# A minibinder for a Knr4/Smi1-like protein

The target is a Knr4/Smi1-like domain-containing protein from Actinomycetes. Its binding site combines a helical stretch, where hydrophobic side chains lie among polar and acidic ones, with neighbouring, largely polar loops.

Target sequence: MNAPLEQLTQLIPPPSEPRDKDWDNAERALGVQLPTDYKELIHTYGGSNWDDYLYVLEPGCPNDNYDLIEWEDQQTEALDGLWEFEKKPSELEDERTRVIPWATTDNGECLYWLIRPGQQPDDWTVMVNEARGDRWEHFPHTCTQFLASALTGNLRSTILSSRFPLPVHEFRQLHAM

The starting design is a 70-residue minibinder: MTPLERLAVYFVVMLNYRPSSKWDEDADWILRIFREHGIDLDEIERIVEENPRLNDPILIYVLKLVRERV

Folding the sequences together gives this model.
């Protein structure tokens, strides 16, 4: 278990049943290999809601609204449409750079992996895009580092809600909904 | 697809994949995009009406909110 994920388990005890996933199938559908820390996060917590605000997407989630594969398919095409009118953040100016969504929020903010050319999945970092505007933030963190740091207050996004994180954390699994 | 049709795809995705209905804020933001880029609301409404993929009830409602703001 990586250190950020261990921190998460100290903040919120994991569900009693791990969530097994056919990662070969999920990665084939996405056309990429996914970071090890994300696979561990999903195995431990599944698709999940944190602090009644942040939704971690799961490949093949029974609730389609939180299915990472469905989100990636929809968001990739949608962002190309938006970028006909809005400027890309400087991190995305290289046409070989891409984003894959791994989390969303109750207000429509999106959290992506930033994927630079030739970068291994375990080195992908996080970007946050605002719901109703053209602001992007980049964090030199993996997804589990971002989540653990945000929940402990060690990292603060200016885009995400000022009410996040909650002083007492809340958690629920999305696949049981 | 035209650039305006692709922008409409983004609006449909954004409006349908969010768990909360903050449609007044969405309308304010969409209006700012339209003003910034000289986008004609009549043209977007026509595109939405004519294209079954884009004829989305939530987008139609939000575009009415945009029209109220013009």
């Amino acid at each position: 278990m990586n250190a950020p994920l261990e921190q998460l388990t100290q903040l919120i005890p994991p569900p009693s049943e791990p969530r097994d996933k056919d990662w070969d199938n999920a990665e084939r559908a996405l056309g990429v290999q996914l970071p090890t820390d994300y696979k561990e996060l999903i195995h431990t917590y599944g698709g999940s809601n944190w602090d009644d605000y942040l939704y971690v997407l799961e490949p093949g989630c029974p609730n389609d609204n939180y299915d990472l594969i469905e989100w990636e398919d929809q968001q990739t095409e949608a962002l190309d449409g938006l970028w006909e009118f809005e400027k890309k953040p400087s991190e995305l100016e290289d046409e070989r750079t891409r984003v894959i969504p791994w989390a969303t929020t109750d207000n429509g903010e999106c959290l992506y992996w930033l994927i630079r050319p030739g970068q291994q999945p375990d080195d992908w970092t996080v970007m946050v895009n605002e719901a109703r505007g053209d602001r992007w933030e980049h964090f030199p963190h993996t997804c589990t580092q971002f989540l653990a740091s945000a929940l402990t207050g060690n990292l603060r996004s200016t885009i995400l809600s000022s009410r996040f994180p909650l002083p007492v954390h809340e958690f629920r699994q999305l696949h049981a909904m | 697809m035209t650039p305006l049709e692709r922008l409409a795809v983004y609006f449909v995705v954004m409006l349908n994949y969010r768990p909360s209905s903050k449609w007044d804020e969405d309308a304010d933001w969409i209006l700012r995009i339209f003003r910034e880029h000289g986008i004609d609301l009549d043209e977007i409404e026509r595109i939405v009406e004519e294209n079954p993929r884009l004829n989305d009830p939530i987008l139609i409602y939000v575009l009415k909110l945009v029209r109220e703001r013009v």

All structures and binding outcomes here are computed rather than measured. Each variant is made from, and compared with, the baseline, meaning the best design so far.

## Helix 1 and the target's helical stretch

Categorise Y10F, in the binder's helix 1: is it affinity-enhancing, affinity-reducing or affinity-neutral?

It is predicted to be affinity-enhancing. Both tyrosine and phenylalanine rest against target A78 and L82, so the contacts alone do not explain the gain. Removing the hydroxyl may spare the cost of burying a polar group beside these nonpolar residues. Y10F joins the baseline.

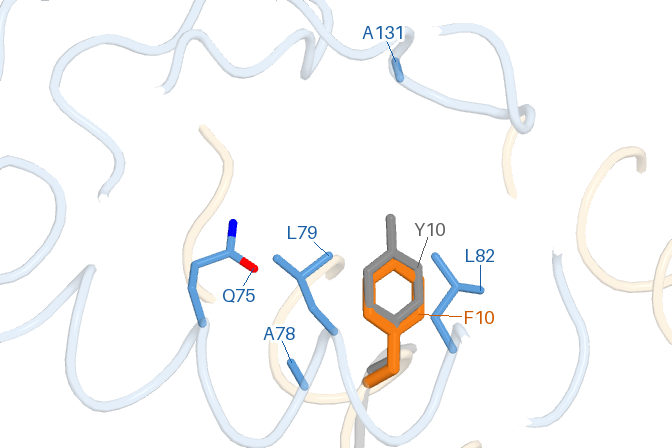
Y10F near target A78 and L82, with the old side chain gray, the new one orange and target residues blue. Dashes in these pictures mark polar contacts in a single prediction; the text follows the consensus of the predictions, so the two can differ.

Would the F10L variant hurt the binder's grip on the target?

Yes, it is predicted to weaken binding greatly. Leucine still meets target A78 and L82, but binder L7 and W29 lose contact with target L82, and W29 also leaves target G133. In this baseline, the ring may help organise the surrounding packing. F10 stays.

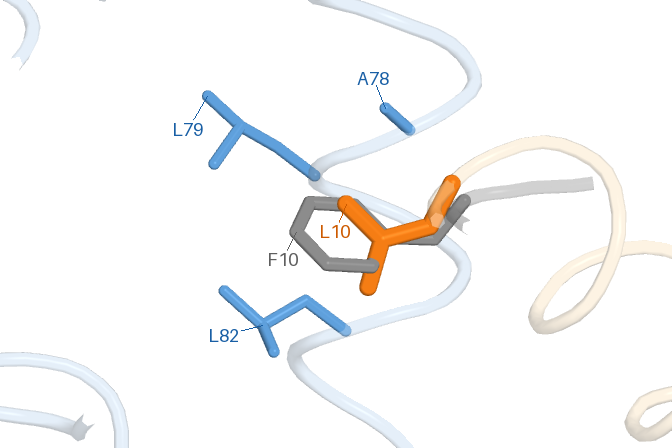
F10L beside target A78, L79 and L82.

Had helix 1 carried L7R, would the binder have held the target more firmly?

No, far less firmly, according to the prediction. Binder L7 lies against target L82 and F85, whereas the arginine variant cannot be placed reliably on the target. A charged group probably suits this hydrophobic patch poorly. The baseline keeps L7.

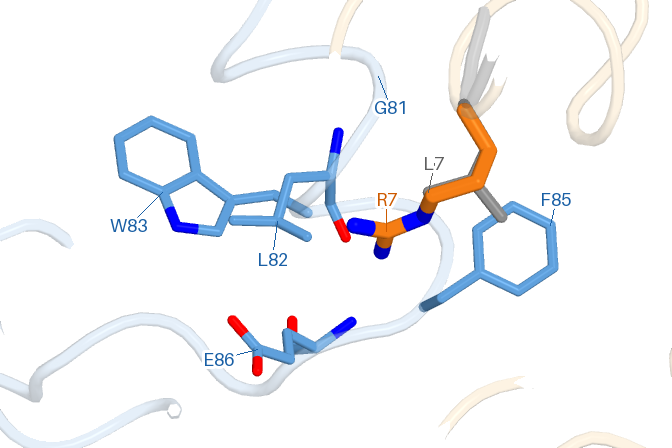
L7R, laid onto the baseline's pose, near target L82 and F85.

## Helix 1 and the adjoining loop

Would P19R, in the binder loop after helix 1, disrupt binding?

Yes, modelled binding is weaker. Proline sits against target Y55 and D106, while arginine only grazes target N65 and D106. Binder K22 also loses its hydrogen bond to target N107, and binder E25 its packing against target R132. Proline's rigidity may help position the start of helix 2, and P19 is retained.

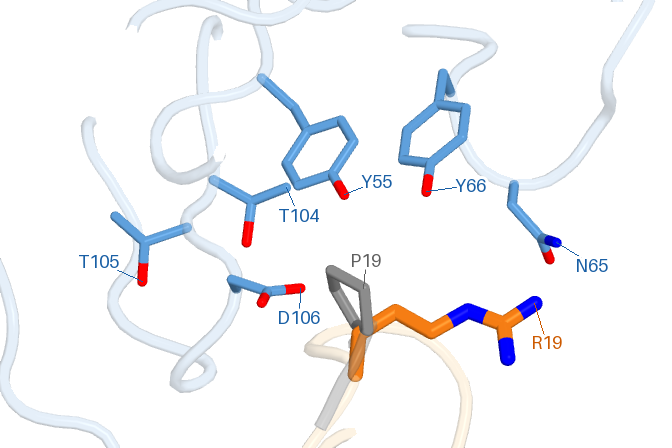
P19R with target Y55, N65 and D106.

Is Y17R, at the end of the binder's helix 1, affinity-enhancing, affinity-reducing or affinity-neutral?

It is computed to be affinity-enhancing. Tyrosine contacts target E70, W71 and Q74 and hydrogen-bonds to E70. Arginine stays against W71 and hydrogen-bonds to its backbone, as well as to target Q74 and Q75. Its reach and hydrogen-bond donors plausibly suit these acceptors, outweighing the lost contact between binder W29 and target L82. Y17R is carried forward.

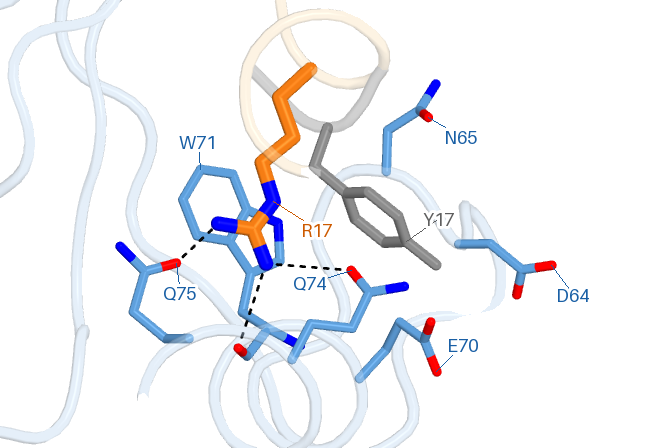
Y17R among target E70, W71, Q74 and Q75.

Would L7H, back along helix 1, hurt the binder's grip?

Yes, binding is expected to be much weaker. Leucine's fit against target L82 and F85 gives way to a complex with no dependable arrangement. Histidine is usually uncharged, so polarity or shape may matter here even without a full charge. L7 remains.

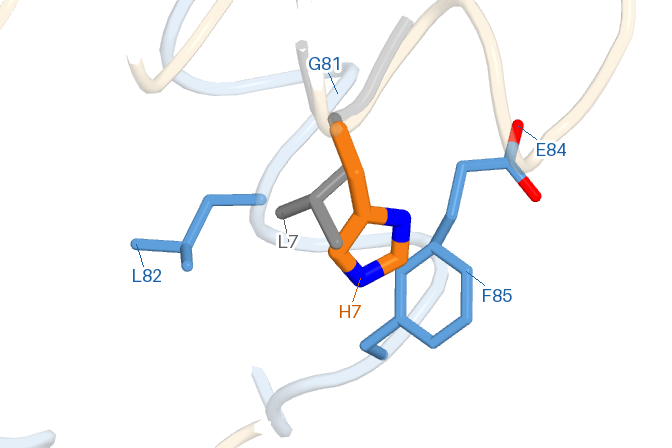
L7H, superimposed on the baseline's pose, near target L82 and F85.

## Contacts across both binder helices

Had helix 2 carried K22Q, W29Y and H37N together, would the binder have held on more firmly?

Yes, more firmly in the prediction. Binder Q22 stays against target N107, trading lysine's hydrogen bond with that residue for one with target R132. Where W29 touches target R132 and G133, Y29 contacts target E86 and R132, hydrogen-bonding to E86 and the R132 backbone. N37 preserves histidine's packing and backbone hydrogen bond with target F85. Elsewhere, binder R17 loses its bond to the backbone of target W71.

The tyrosine's new hydrogen bonds may help, but no substitution can be credited individually. All three enter the baseline.

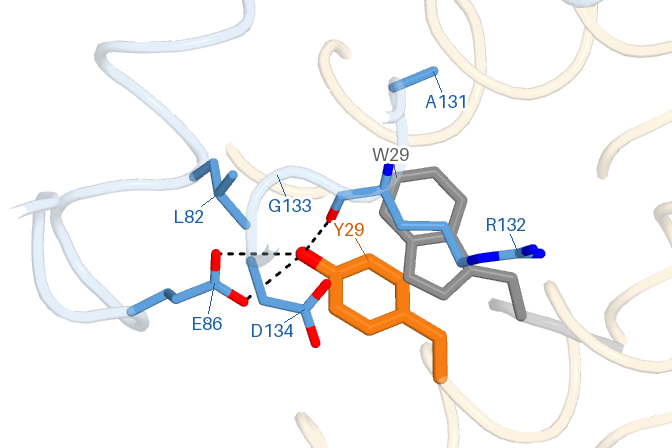
W29Y beside target E86, R132 and G133.

Categorise F10T, in helix 1: does it enhance affinity, reduce it or leave it alone?

Predicted affinity is about the same. Threonine keeps phenylalanine's contacts with target A78 and L82 and adds hydrogen bonds to their backbones, while binder P3 gains contact with target E84. These additions may compensate for the smaller side chain. A ring is therefore not essential in this baseline, which differs from the one used for F10L. F10 is kept.

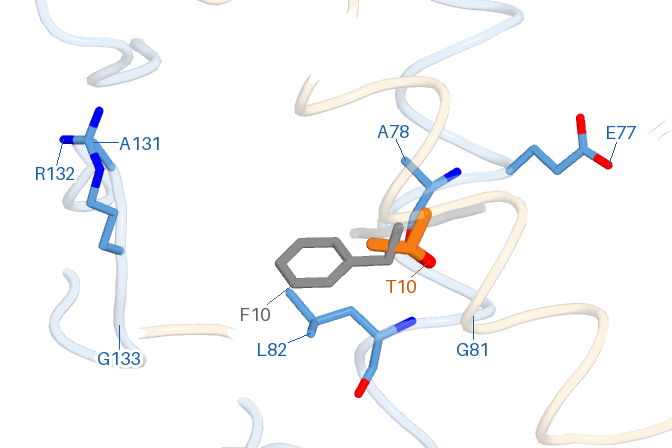
F10T near target A78 and L82.

Would Q22E, in helix 2, loosen the binder's grip?

No, modelled binding holds steady. Glutamate still lies against target N107 and replaces glutamine's hydrogen bond to target R132 with a salt bridge. Binder E25 and D26 already pair with that arginine, so more negative charge may add little. Q22 stays.

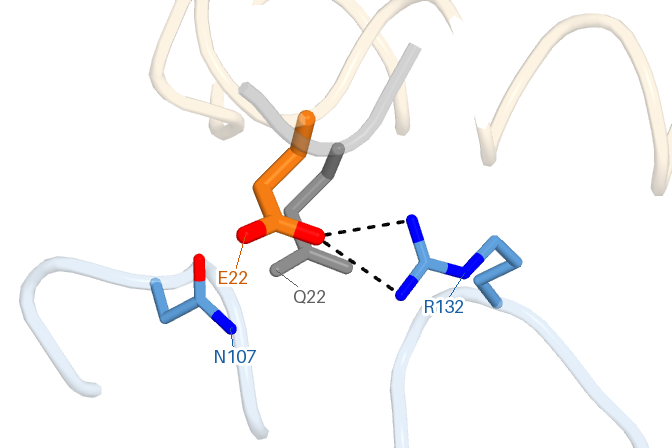
Q22E with target N107 and R132.

With L7S in helix 1, N37W in helix 2 and R53N in a loop, would the binder hold on more firmly?

No, its predicted hold is far weaker. In the baseline, binder L7 meets target L82 and F85, binder N37 hydrogen-bonds to the F85 backbone, and binder R53 forms a salt bridge with target E77. The variant yields no trustworthy pose for comparison. Losing L7 is a plausible cause, given L7R and L7H, but the effects cannot be separated. None of these substitutions is kept.

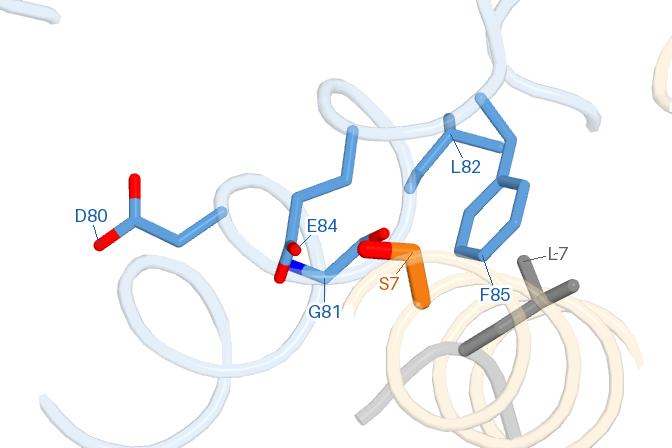
L7S, with the variant laid onto the baseline's pose, near target L82 and F85.

Would V13S, in the binder's helix 1, disrupt binding?

No, computed binding looks undisturbed. Valine rests on target A78, whereas the smaller, polar serine only brushes target Q74, Q75 and A78. That packing seems to contribute little, and the baseline retains V13.

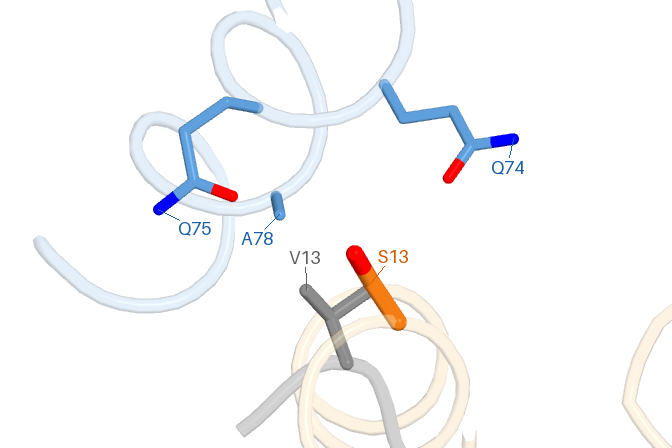
V13S facing target Q74, Q75 and A78.

## Around the target's charged side chains

Is D26M, in the binder's helix 2, affinity-enhancing, affinity-reducing or affinity-neutral?

It is predicted to be strongly affinity-reducing. Aspartate forms a salt bridge with target R132, while methionine finds no consistent partner. The binder shifts, losing the hydrogen bond from its Q22 to target R132 and the salt bridge from its R53 to target E77. This suggests that D26 helps set the orientation of the whole binder. It stays in the baseline.

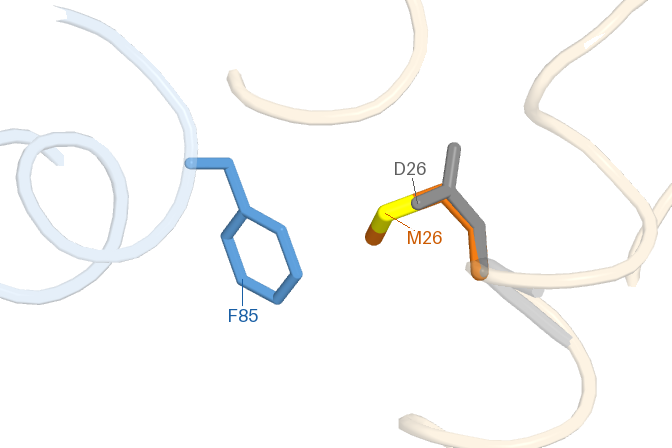
D26M, with the old binder laid onto the new pose and target F85 drawn.

Would P3R, near the start of helix 1, hurt the binder's grip?

No, binding is expected to hold steady. Arginine keeps proline's contact with target F85 and adds a salt bridge to target E84 and a hydrogen bond to its backbone. Binder R6 already pairs with E84, and the cost of ordering a flexible side chain may offset the additions. P3 is retained.

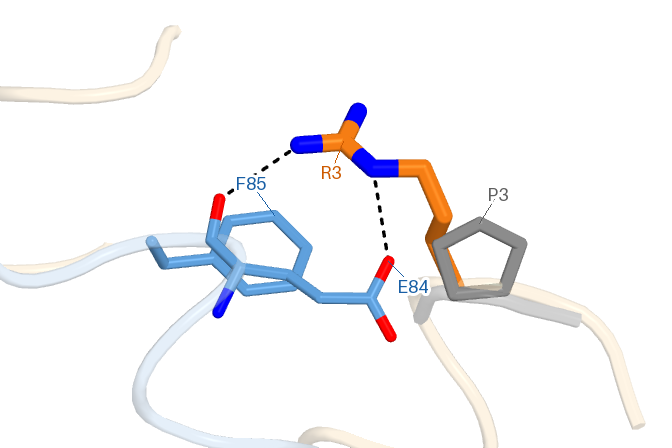
P3R beside target E84 and F85.

Had helix 2 carried Q22L, would the binder have held the target more firmly?

No, it is modelled as holding about as firmly as before. Leucine maintains the contact with target N107 but cannot make glutamine's hydrogen bond to target R132. Together with Q22E, this suggests that a polar link from this position is dispensable. The baseline keeps Q22.

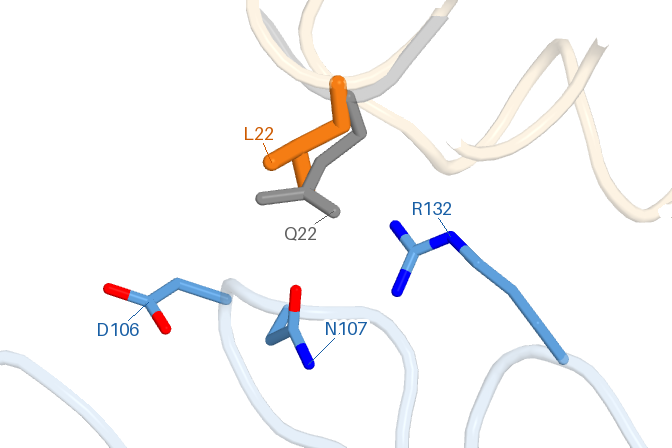
Q22L near target N107 and R132, with the old binder laid onto the new pose.

Would V9N, in the binder's helix 1, disrupt binding?

No, predicted binding is essentially unchanged. Valine lies against target E77, while asparagine only skims target E77 and A78. As at position 13, the valine's contact appears to matter little. V9 remains.

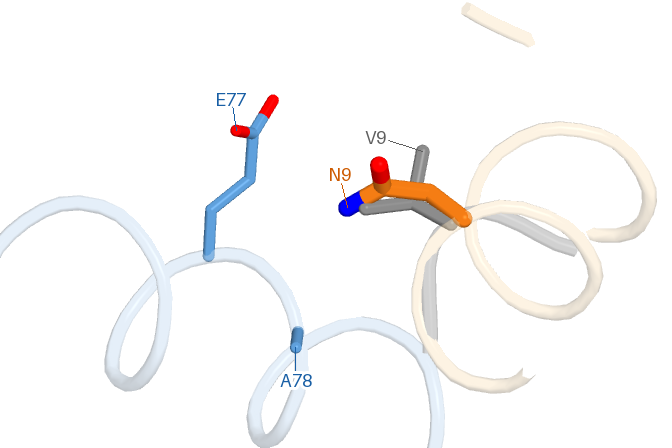
V9N next to target E77 and A78.

Categorise E25Y, in the binder's helix 2: affinity-enhancing, affinity-reducing or affinity-neutral?

It is computed to be affinity-neutral. Tyrosine gives up glutamate's salt bridge with target R132 but still lies against that residue. An aromatic ring beside arginine may compensate, or this bridge may simply matter less than the one from binder D26. E25 stays.

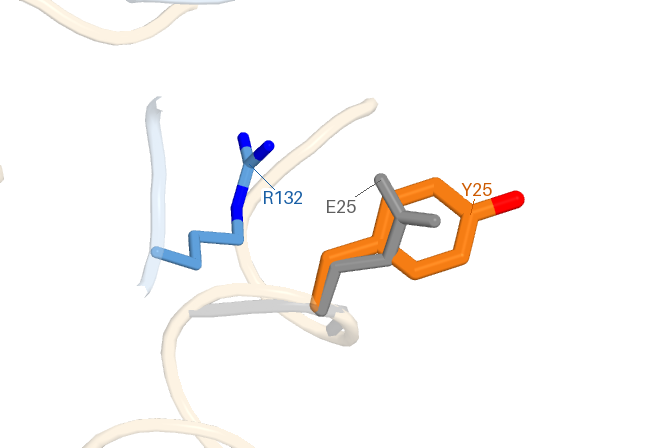
E25Y beside target R132, with the old binder laid onto the new pose.

## The whole interface

The best design carries Y10F, Y17R, K22Q, W29Y and H37N. It has a confidently modelled interface and is predicted to bind far better than the start.

Its sequence: MTPLERLAVFFVVMLNRRPSSQWDEDADYILRIFRENGIDLDEIERIVEENPRLNDPILIYVLKLVRERV

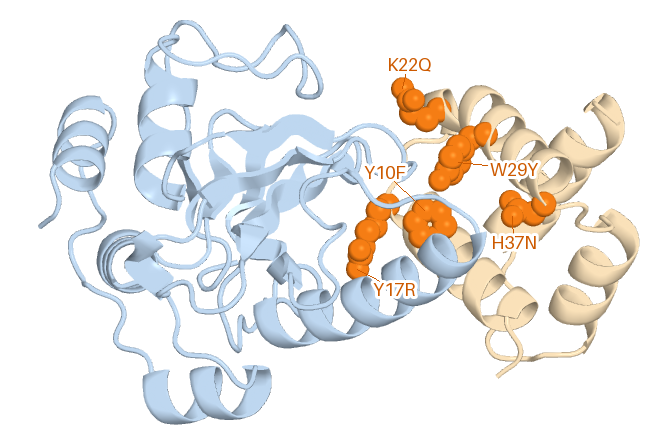
The final complex, with the target pale blue, the binder pale orange and side chains that differ from the start as orange spheres.

The predictions favor a binder that combines hydrophobic packing on the target's helical stretch with polar contacts to its loops. The clearest preferences are leucine at binder position 7, against target L82 and F85, and aspartate at position 26, paired with target R132. At binder position 10, phenylalanine beats tyrosine and leucine, although threonine matches it in a later baseline, so neither size nor hydrophobicity alone is a guide.

They also favor arginine at binder position 17, hydrogen-bonding to target Q74 and Q75, and proline at position 19. Binder Q22, Y29 and N37 are favored as a group, though position 22 also accepts glutamate or leucine. Positions 3, 9, 13 and 25 tolerate the substitutions tried, and an extra salt bridge does not by itself raise predicted affinity. The changes to avoid are charged or polar side chains at binder position 7, leucine at 10, arginine at 19, and methionine in place of the acidic side chain at 26.